# Substitutions in a minibinder against a response regulator receiver domain

A surface that mixes aromatic and aliphatic side chains with charged residues and exposed backbone poses a chemical problem: a binder must cover the nonpolar groups without leaving polar ones buried and unpaired. The target here was such a surface on a response regulator receiver domain-containing protein from Bacteroidota, possibly one domain of the full protein.

Target sequence: MRILIIEDEDLNARRLKRLLEELEPNCEILQIIDTVKDAVSWLNLNNSPDLITMDICLADGVSFSIFDQSIIKCPIIFTTAYDEYTFRAFSNNSVSIEYLMKPIQKDELAASLNKIKLYLGKEDLFPVFNSRNLRGDYK

Starting 89-residue minibinder: SDEVYKILLELARLYHEFLLEVAKESEDKKSKKEMFEVIKKVAEEFEGRFNKIFKKLDKFPDELAEMNESGELVFILFLMVHGPERILN

Here is the predicted structure of the unmutated complex.
């Protein structure tokens, strides 16, 4: 599993790297990136990782601005140090986005990784760029 | 079902709108505290619209559970991040 870490605080990045290596001993941490600008550059110049962990607030802006400047082809786990109430809109019992509060707990990271592994084992059913299969109403 | 897919597309469109609004309103903020306050403000503005959609999805708990187990719900993430129109065209 090839993993990109986007996190601007060194201690948080080191902890996350350690936890990922404990939970996925065969993973490769491709790089630790600390800005929106550098994340956009990396994503536009490199093959897609299998997973991105992404802090919501970076030193040079909110990470959501990456999405207008690069195409993400893999699942994302968001991380945040701030109020999880803000992401209740992403976390419903029926549909959830993967996000973790810092300090990241090993068991919560393990649960998110298990969901990602299920997706990666079935990604041929839902290819990123085969959008006609997802929505027939938009012709 | 087609009804559940239509509701999930509506949800993905709303999430994408939320992400764009946060990016726009946080553009000139210099601190993480200010960025987080923008996220909280926009989330509160969108909460009623999200809750309306979630109430529609609450009618289909078994189908959503099956879609979650099959990995189908992960594709909603891609629609949210880039917008349904960019992905489905």
């Amino acid at each position: 599993m090839r993993i990109l870490i986007i996190e601007d605080e060194d201690l948080n990045a080191r902890r996350l790297k350690r936890l990922l290596e404990e939970l996925e001993p065969n993973c490769e941490i491709l790089q630790i990136i600390d800005t929106v600008k550098d994340a956009v550059s990396w994503l536009n110049l490199n093959n897609s990782p299998d997973l991105i962990t992404m802090d919501i607030c970076l030193a040079d802006g909110v990470s959501f601005s990456i999405f207008d400047q690069s195409i993400i082809k893999c699942p994302i786990i968001f991380t945040t140090a701030y109020d999880e109430y803000t992401f209740r809109a992403f976390s419903n019992n029926s549909v959830s986005i993967e996000y973790l509060m810092k300090p990241i707990q090993k068991d919560e990271l393990a649960a998110s990784l298990n969901k990602i592994k299920l997706y990666l084992g079935k990604e041929d059913l839902f290819p990123v760029f085969n959008s006609r299969n997802l929505r027939g109403d938009y012709k | 079902s087609d009804e559940v897919y239509k509701i999930l597309l509506e949800l993905a469109r709303l999430y994408h709108e939320f992400l764009l609004e946060v990016a726009k309103e946080s553009e000139d903020k210099k601190s993480k505290k200010e960025m987080f306050e923008v996220i909280k403000k926009v989330a509160e503005e969108f909460e009623g619209r999200f809750n309306k959609i979630f109430k529609k999805l609450d009618k289909f708990p078994d189908e959503l559970a099956e879609m979650n187990e099959s990995g189908e719900l992960v594709f909603i993430l891609f629609l949210m991040v880039h917008g349904p129109e960019r992905i489905l065209n």

All structures were predicted, and every binding outcome was computed from their interfaces rather than measured. Each variant was compared with the working design, the best up to that point, and its substitutions were carried forward only where stated. Target residues are identified as such; all others belong to the binder.

## Val74 to Thr

Val74 to Thr, in helix 4, was predicted to be neutral. Valine lay against target Tyr119, whereas the similarly shaped but more polar threonine only grazed target Lys115 and Ile116. A new hydrogen bond from Tyr15 to the backbone of target Phe90 may have offset the lost packing.

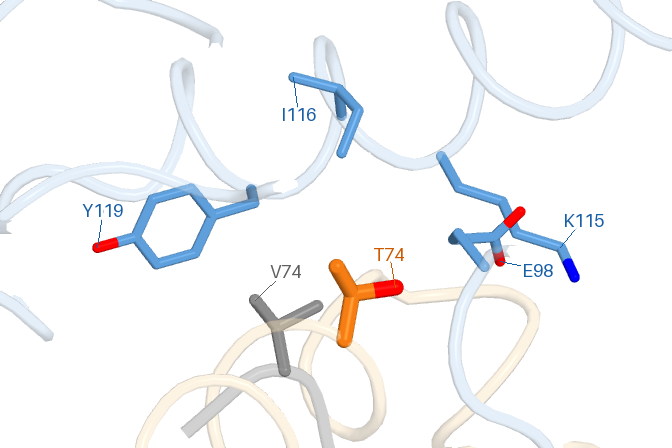
Val74 to Thr near target Lys115, Ile116 and Tyr119, with the old side chain gray, the new one orange and target residues blue. Each close-up shows one of several predicted models, with close polar atoms joined by dashes; the text goes by what most predictions agree on, which may be fewer bonds.

## Glu47 to Asp

Changing Glu47 to Asp in helix 2 left the rank about the same. Glutamate had no consistent partner, while the shorter aspartate formed a salt bridge with target Arg88. The cost of desolvating both charges may have cancelled their attraction.

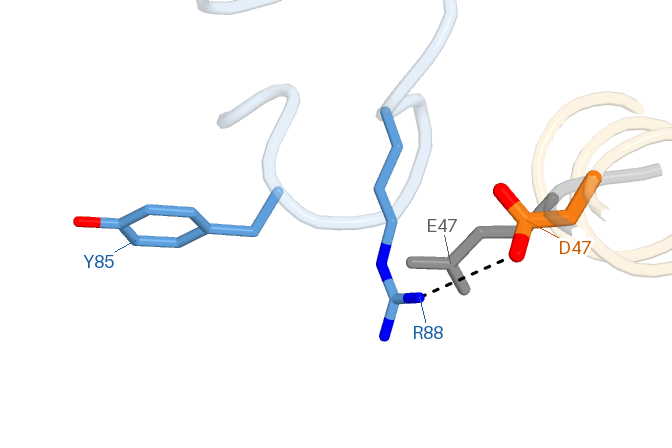
Glu47 to Asp beside target Tyr85 and Arg88.

## Leu11 to Phe

The variant carrying Leu11 to Phe ranked alongside the working design. Both side chains reached from helix 1 to target Val95, suggesting that leucine already covered this small nonpolar group adequately.

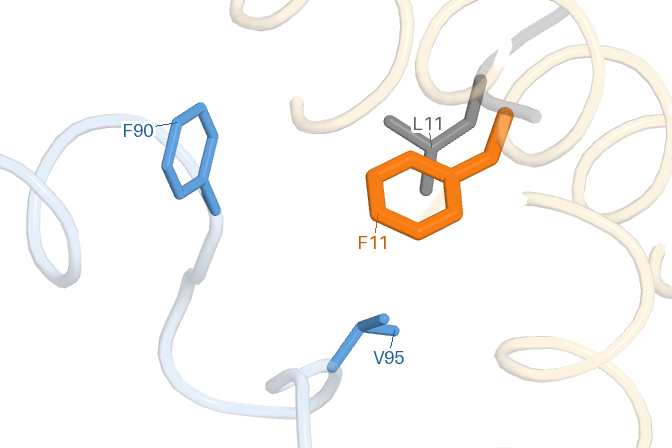
Leu11 to Phe with target Phe90 and Val95.

## Val22 to Ile and Ile87 to Leu

Together, Val22 to Ile and Ile87 to Leu had little predicted effect. Position 22 in helix 1 rested on target Phe64 with or without the extra carbon, and neither residue at loop position 87 engaged the target consistently.

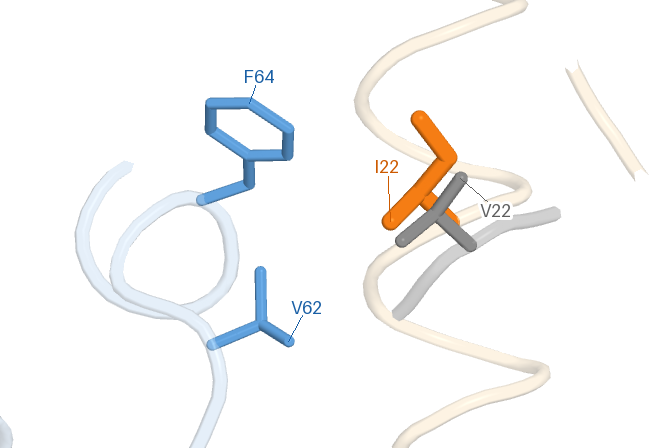
Val22 to Ile near target Val62 and Phe64.

## Leu77 to Gln

Leu77 to Gln was predicted to stabilize the complex and entered the working design. In helix 4, leucine had contacted target Ile97; glutamine instead lay against target Ile76 and hydrogen-bonded to its backbone. Leu73 also gained contact with target Val95. An amide can pair with strand backbone as a hydrocarbon cannot, so a polar residue may have suited this location better.

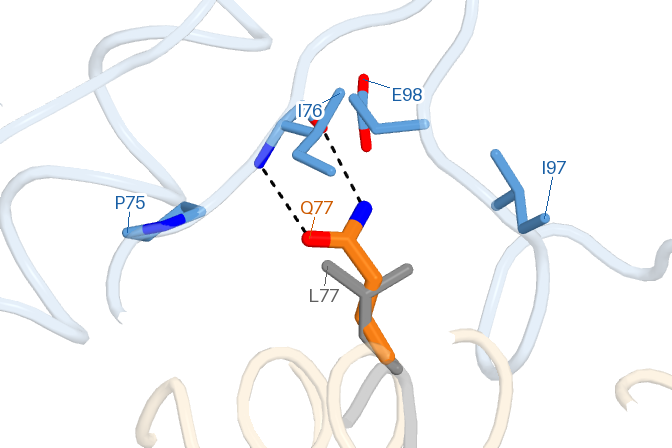
Leu77 to Gln among target Pro75, Ile76, Ile97 and Glu98.

## Lys40 to Phe

With Lys40 to Phe, the ranking hardly moved. Both residues merely brushed target Thr86 from helix 2, so the ring apparently found little surface to bury.

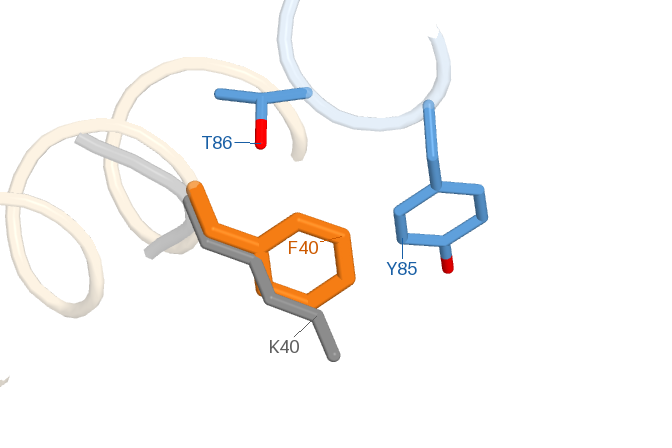
Lys40 to Phe beside target Tyr85 and Thr86.

## Phe36 to Met

Phe36 to Met, also in helix 2, gave a comparable predicted binder. Phenylalanine touched target Cys57 and Tyr82, while the flexible methionine kept only the cysteine contact. The pairing of aromatic rings therefore seemed dispensable.

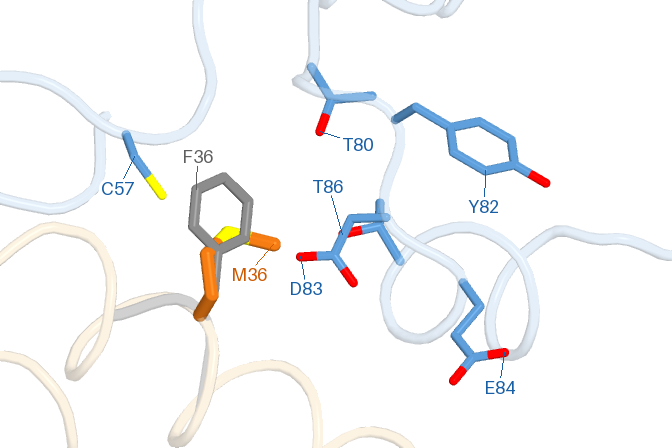
Phe36 to Met near target Cys57, Tyr82 and Asp83.

## Phe36 to Met and Val81 to Ile

Combining Phe36 to Met with Val81 to Ile was predicted to be neutral. This time methionine retained both target Cys57 and Tyr82. In helix 4, isoleucine preserved valine's contact with target Phe67 and extended to target Ile76. Losses elsewhere, including Ala23 against target Phe64, may have balanced that addition.

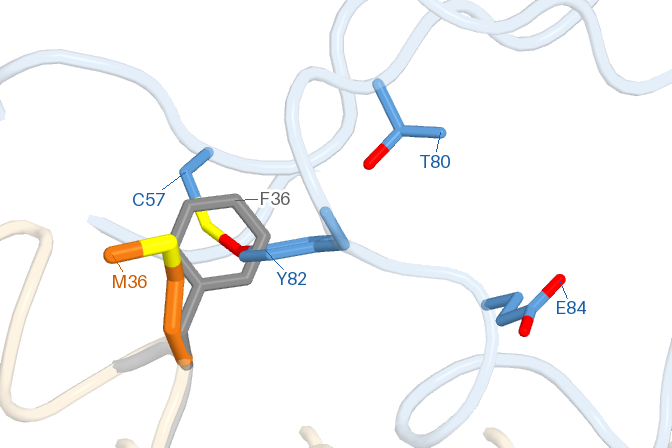
Phe36 to Met with target Cys57, Thr80, Tyr82 and Glu84.

## Ile39 to Tyr and Phe78 to Asp

The pair Ile39 to Tyr and Phe78 to Asp ranked worse. In helix 2, tyrosine replaced isoleucine's glancing contacts with packing against target Phe64 and Phe87. In helix 4, Phe78 had contacted target Lys73, Cys74, Tyr119 and Phe126, whereas aspartate only skimmed target Ile72, Cys74 and Tyr119. Placing a carboxylate in this largely nonpolar patch was a plausible cause, although the bulkier residue at 39 could also have contributed.

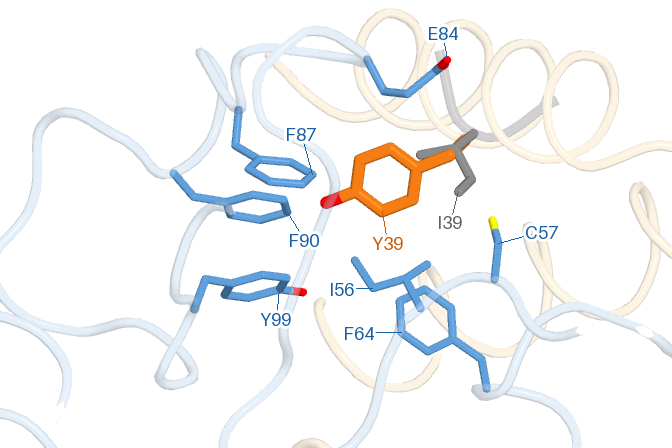
Ile39 to Tyr among target Ile56, Cys57, Phe64 and Phe87.

## Phe75 to Ile

Phe75 to Ile made no appreciable difference to the rank. Isoleucine maintained the helix 4 contacts with target Phe126 and Phe129 and added target Tyr119 and Leu125. Either an aromatic or a branched hydrophobic residue appeared adequate here.

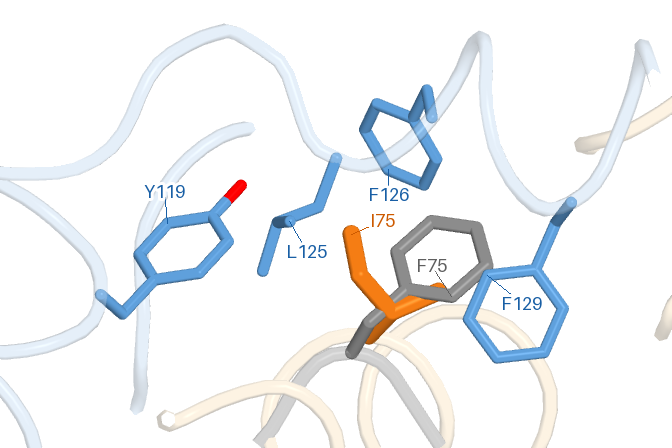
Phe75 to Ile with target Tyr119, Leu125, Phe126 and Phe129.

## Leu64 to Phe and Ile87 to Met

Predicted binding was essentially unchanged by Leu64 to Phe with Ile87 to Met. In helix 3, phenylalanine lost leucine's faint contacts with target Ser94 and Val95. The loop methionine just reached target Phe129 and Asn130, where isoleucine had lacked a regular partner. Both positions seemed peripheral.

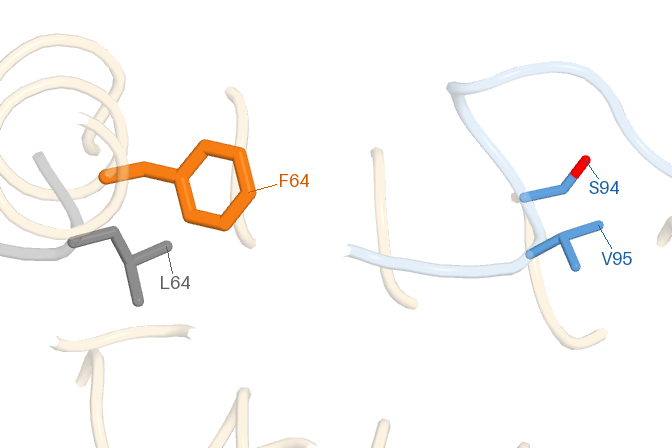
Leu64 to Phe near target Ser94 and Val95.

## Gln77 to Asn

Shortening Gln77 to Asn was predicted to be neutral, and glutamine stayed. Asparagine gave up the packing and backbone hydrogen bond at target Ile76 and lay against target Ile97, as leucine had. That particular bond thus could not readily explain glutamine's advantage over leucine. The polarity shared by the two amides may have mattered, but the contacts did not settle this.

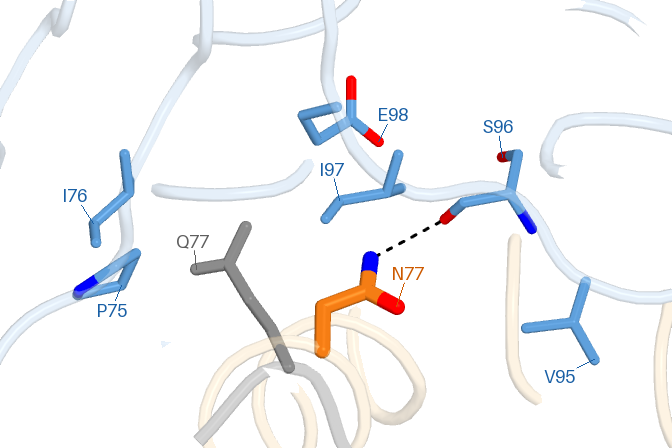
Gln77 to Asn among target Ile76, Ser96, Ile97 and Glu98.

## His82 to Asn

His82 to Asn ranked higher and was carried forward with Gln77. Histidine in helix 4 had touched target Ile71 and Ile72 and hydrogen-bonded to the latter's backbone. Asparagine kept both interactions with target Ile72, which Val81 now also reached, while Leu20 gained contact with target Asp68. The compact amide may have satisfied the same backbone while letting neighboring residues settle closer.

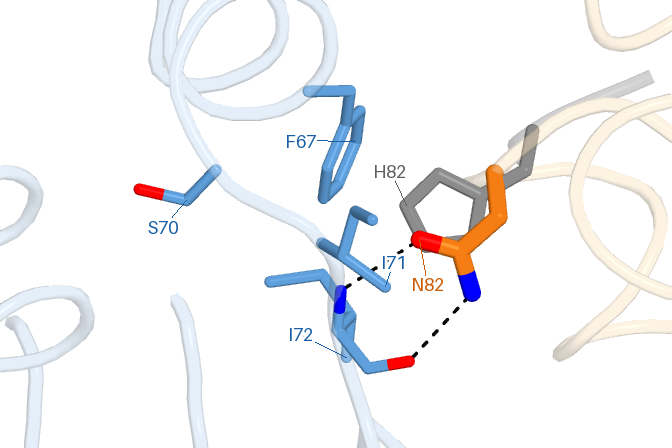
His82 to Asn beside target Phe67, Ser70, Ile71 and Ile72.

## Leu88 to Phe

The Leu88 to Phe variant ranked level with the working design. Leucine had grazed target Asn130, whereas phenylalanine met target Phe126. An aromatic contact from the terminal loop may have been too mobile to contribute much.

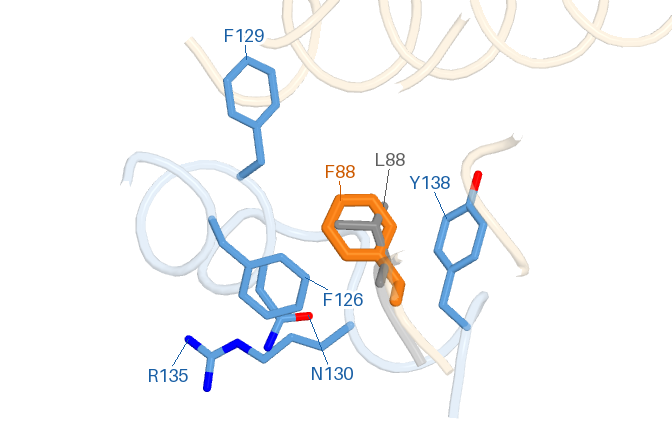
Leu88 to Phe near target Phe126, Phe129 and Asn130.

## Asn51 to Glu and Val81 to Gly

Asn51 to Glu with Val81 to Gly was predicted to destabilize the complex. Position 51 in helix 2 had no persistent target contact in either form. Valine had nestled among target Phe67, Ile72, Ile76 and Phe78, but glycine scarcely reached even the first, and Gln77 and Met80 both lost target Ile97. Removing a hydrophobic side chain and loosening the helix was the likelier explanation, though neither substitution was tested alone.

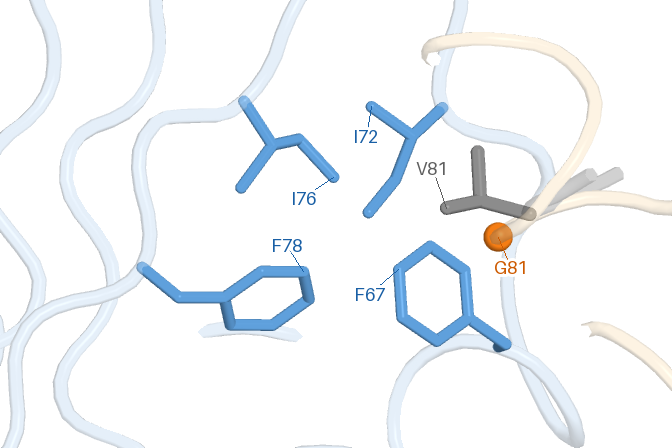
Val81 to Gly among target Phe67, Ile72, Ile76 and Phe78.

## Met35 to Asp

Little change in rank followed Met35 to Asp. Methionine in helix 2 spanned target Cys57, Gly61 and Val62, while aspartate retained only the valine. This target loop may have been exposed enough for the carboxylate to remain hydrated.

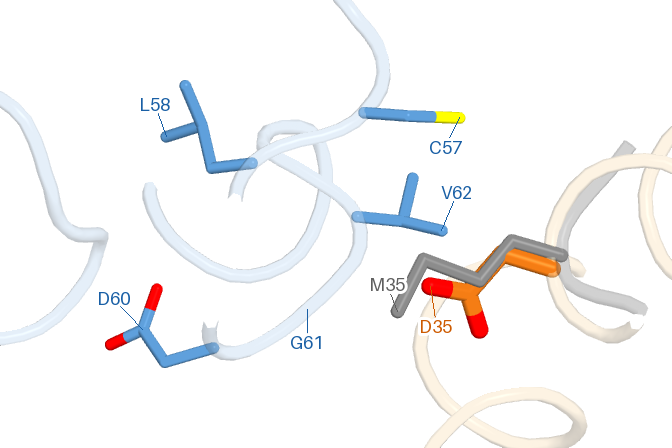
Met35 to Asp beside target Cys57, Gly61 and Val62.

## Phe78 to Ile

Phe78 to Ile produced a better predicted binder and joined the working design. Phenylalanine had by then been lying against target Ile72 and Lys73; isoleucine instead engaged target Cys74, Pro75 and Tyr119. The smaller, branched side chain probably fitted this patch better while preserving the nonpolar character that aspartate had lacked.

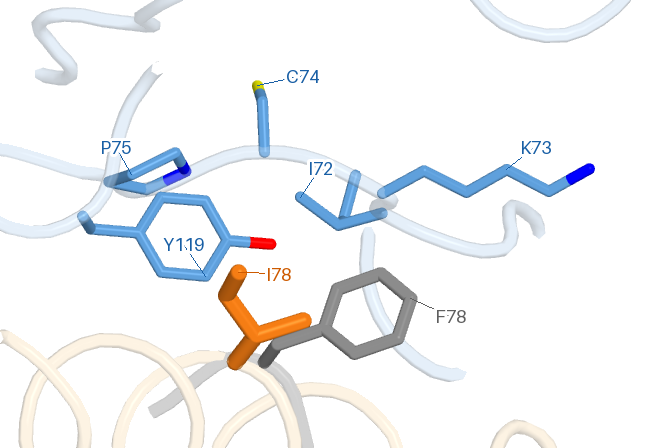
Phe78 to Ile with target Ile72, Lys73, Cys74, Pro75 and Tyr119.

## Leu20 to Lys and Phe54 to Tyr

Leu20 to Lys and Phe54 to Tyr were jointly predicted to be beneficial, and both were kept. In helix 1, lysine made only marginal contact with target Asp68, against which leucine had rested. In helix 2, Phe54 had touched target Phe90 and Ser91, whereas tyrosine met target Asn93 and Val95 and hydrogen-bonded to the valine's backbone. Gln77 also gained a hydrogen bond to target Glu98. The tyrosine hydroxyl offered a plausible explanation, but its effect could not be separated from that of lysine.

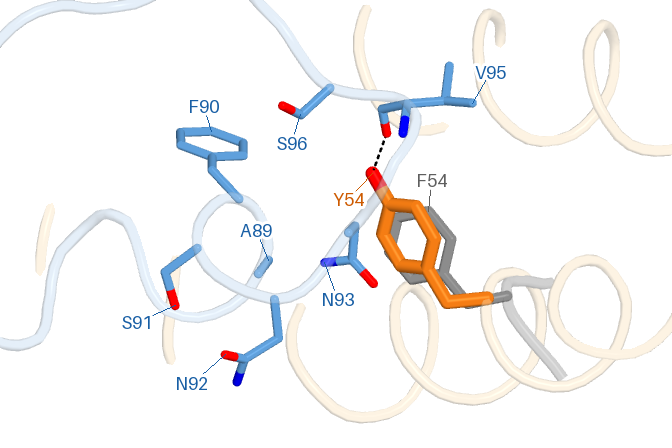
Phe54 to Tyr near target Phe90, Ser91, Asn93 and Val95.

## The resulting design and the preferences of the site

The best design combined Leu20 to Lys, Phe54 to Tyr, Leu77 to Gln, Phe78 to Ile and His82 to Asn. It ranked far better than the start, and its interface was predicted with confidence.

Final sequence: SDEVYKILLELARLYHEFLKEVAKESEDKKSKKEMFEVIKKVAEEFEGRFNKIYKKLDKFPDELAEMNESGELVFIQILMVNGPERILN

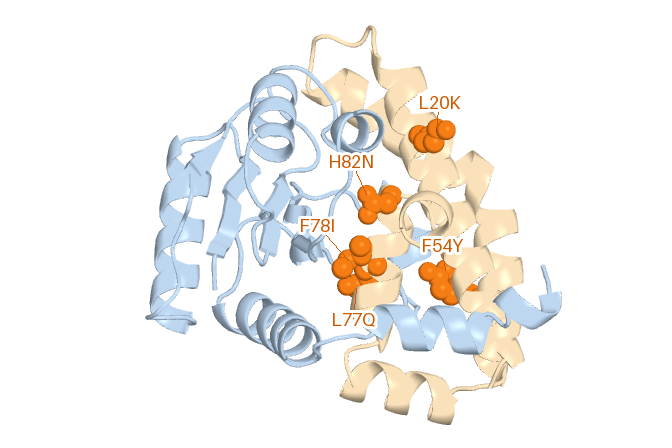
The whole final complex, with the target pale blue, the binder pale orange and side chains differing from the start as orange spheres.

The predictions favored a broad hydrophobic face. In helix 1, Leu8 and Leu11 covered target Val95, Tyr15 and Phe18 met target Phe90, and Leu19 and Val22 lay against target Phe64. In helix 4, Val74, Phe75 and Ile78 gathered around target Tyr119, and Val81 occupied the cluster containing target Phe67 and Ile76. Isoleucine was preferred to phenylalanine at 78, and valine or isoleucine served at 81.

Within that face, the predictions favored polar groups able to pair with target backbone: a compact amide at 82 for target Ile72, an amide at 77, where glutamine ultimately bonded to target Ser96, and possibly tyrosine at 54 for target Val95. Salt bridges joined Lys32 to target Asp8 and Glu9, and Glu47 to target Arg88.

Extra bulk at 11, 40, 64 or 88 brought no predicted benefit. The substitutions to avoid were aspartate at 78 with tyrosine at 39, and glycine at 81 with glutamate at 51, both pairs having stripped nonpolar packing from helix 4.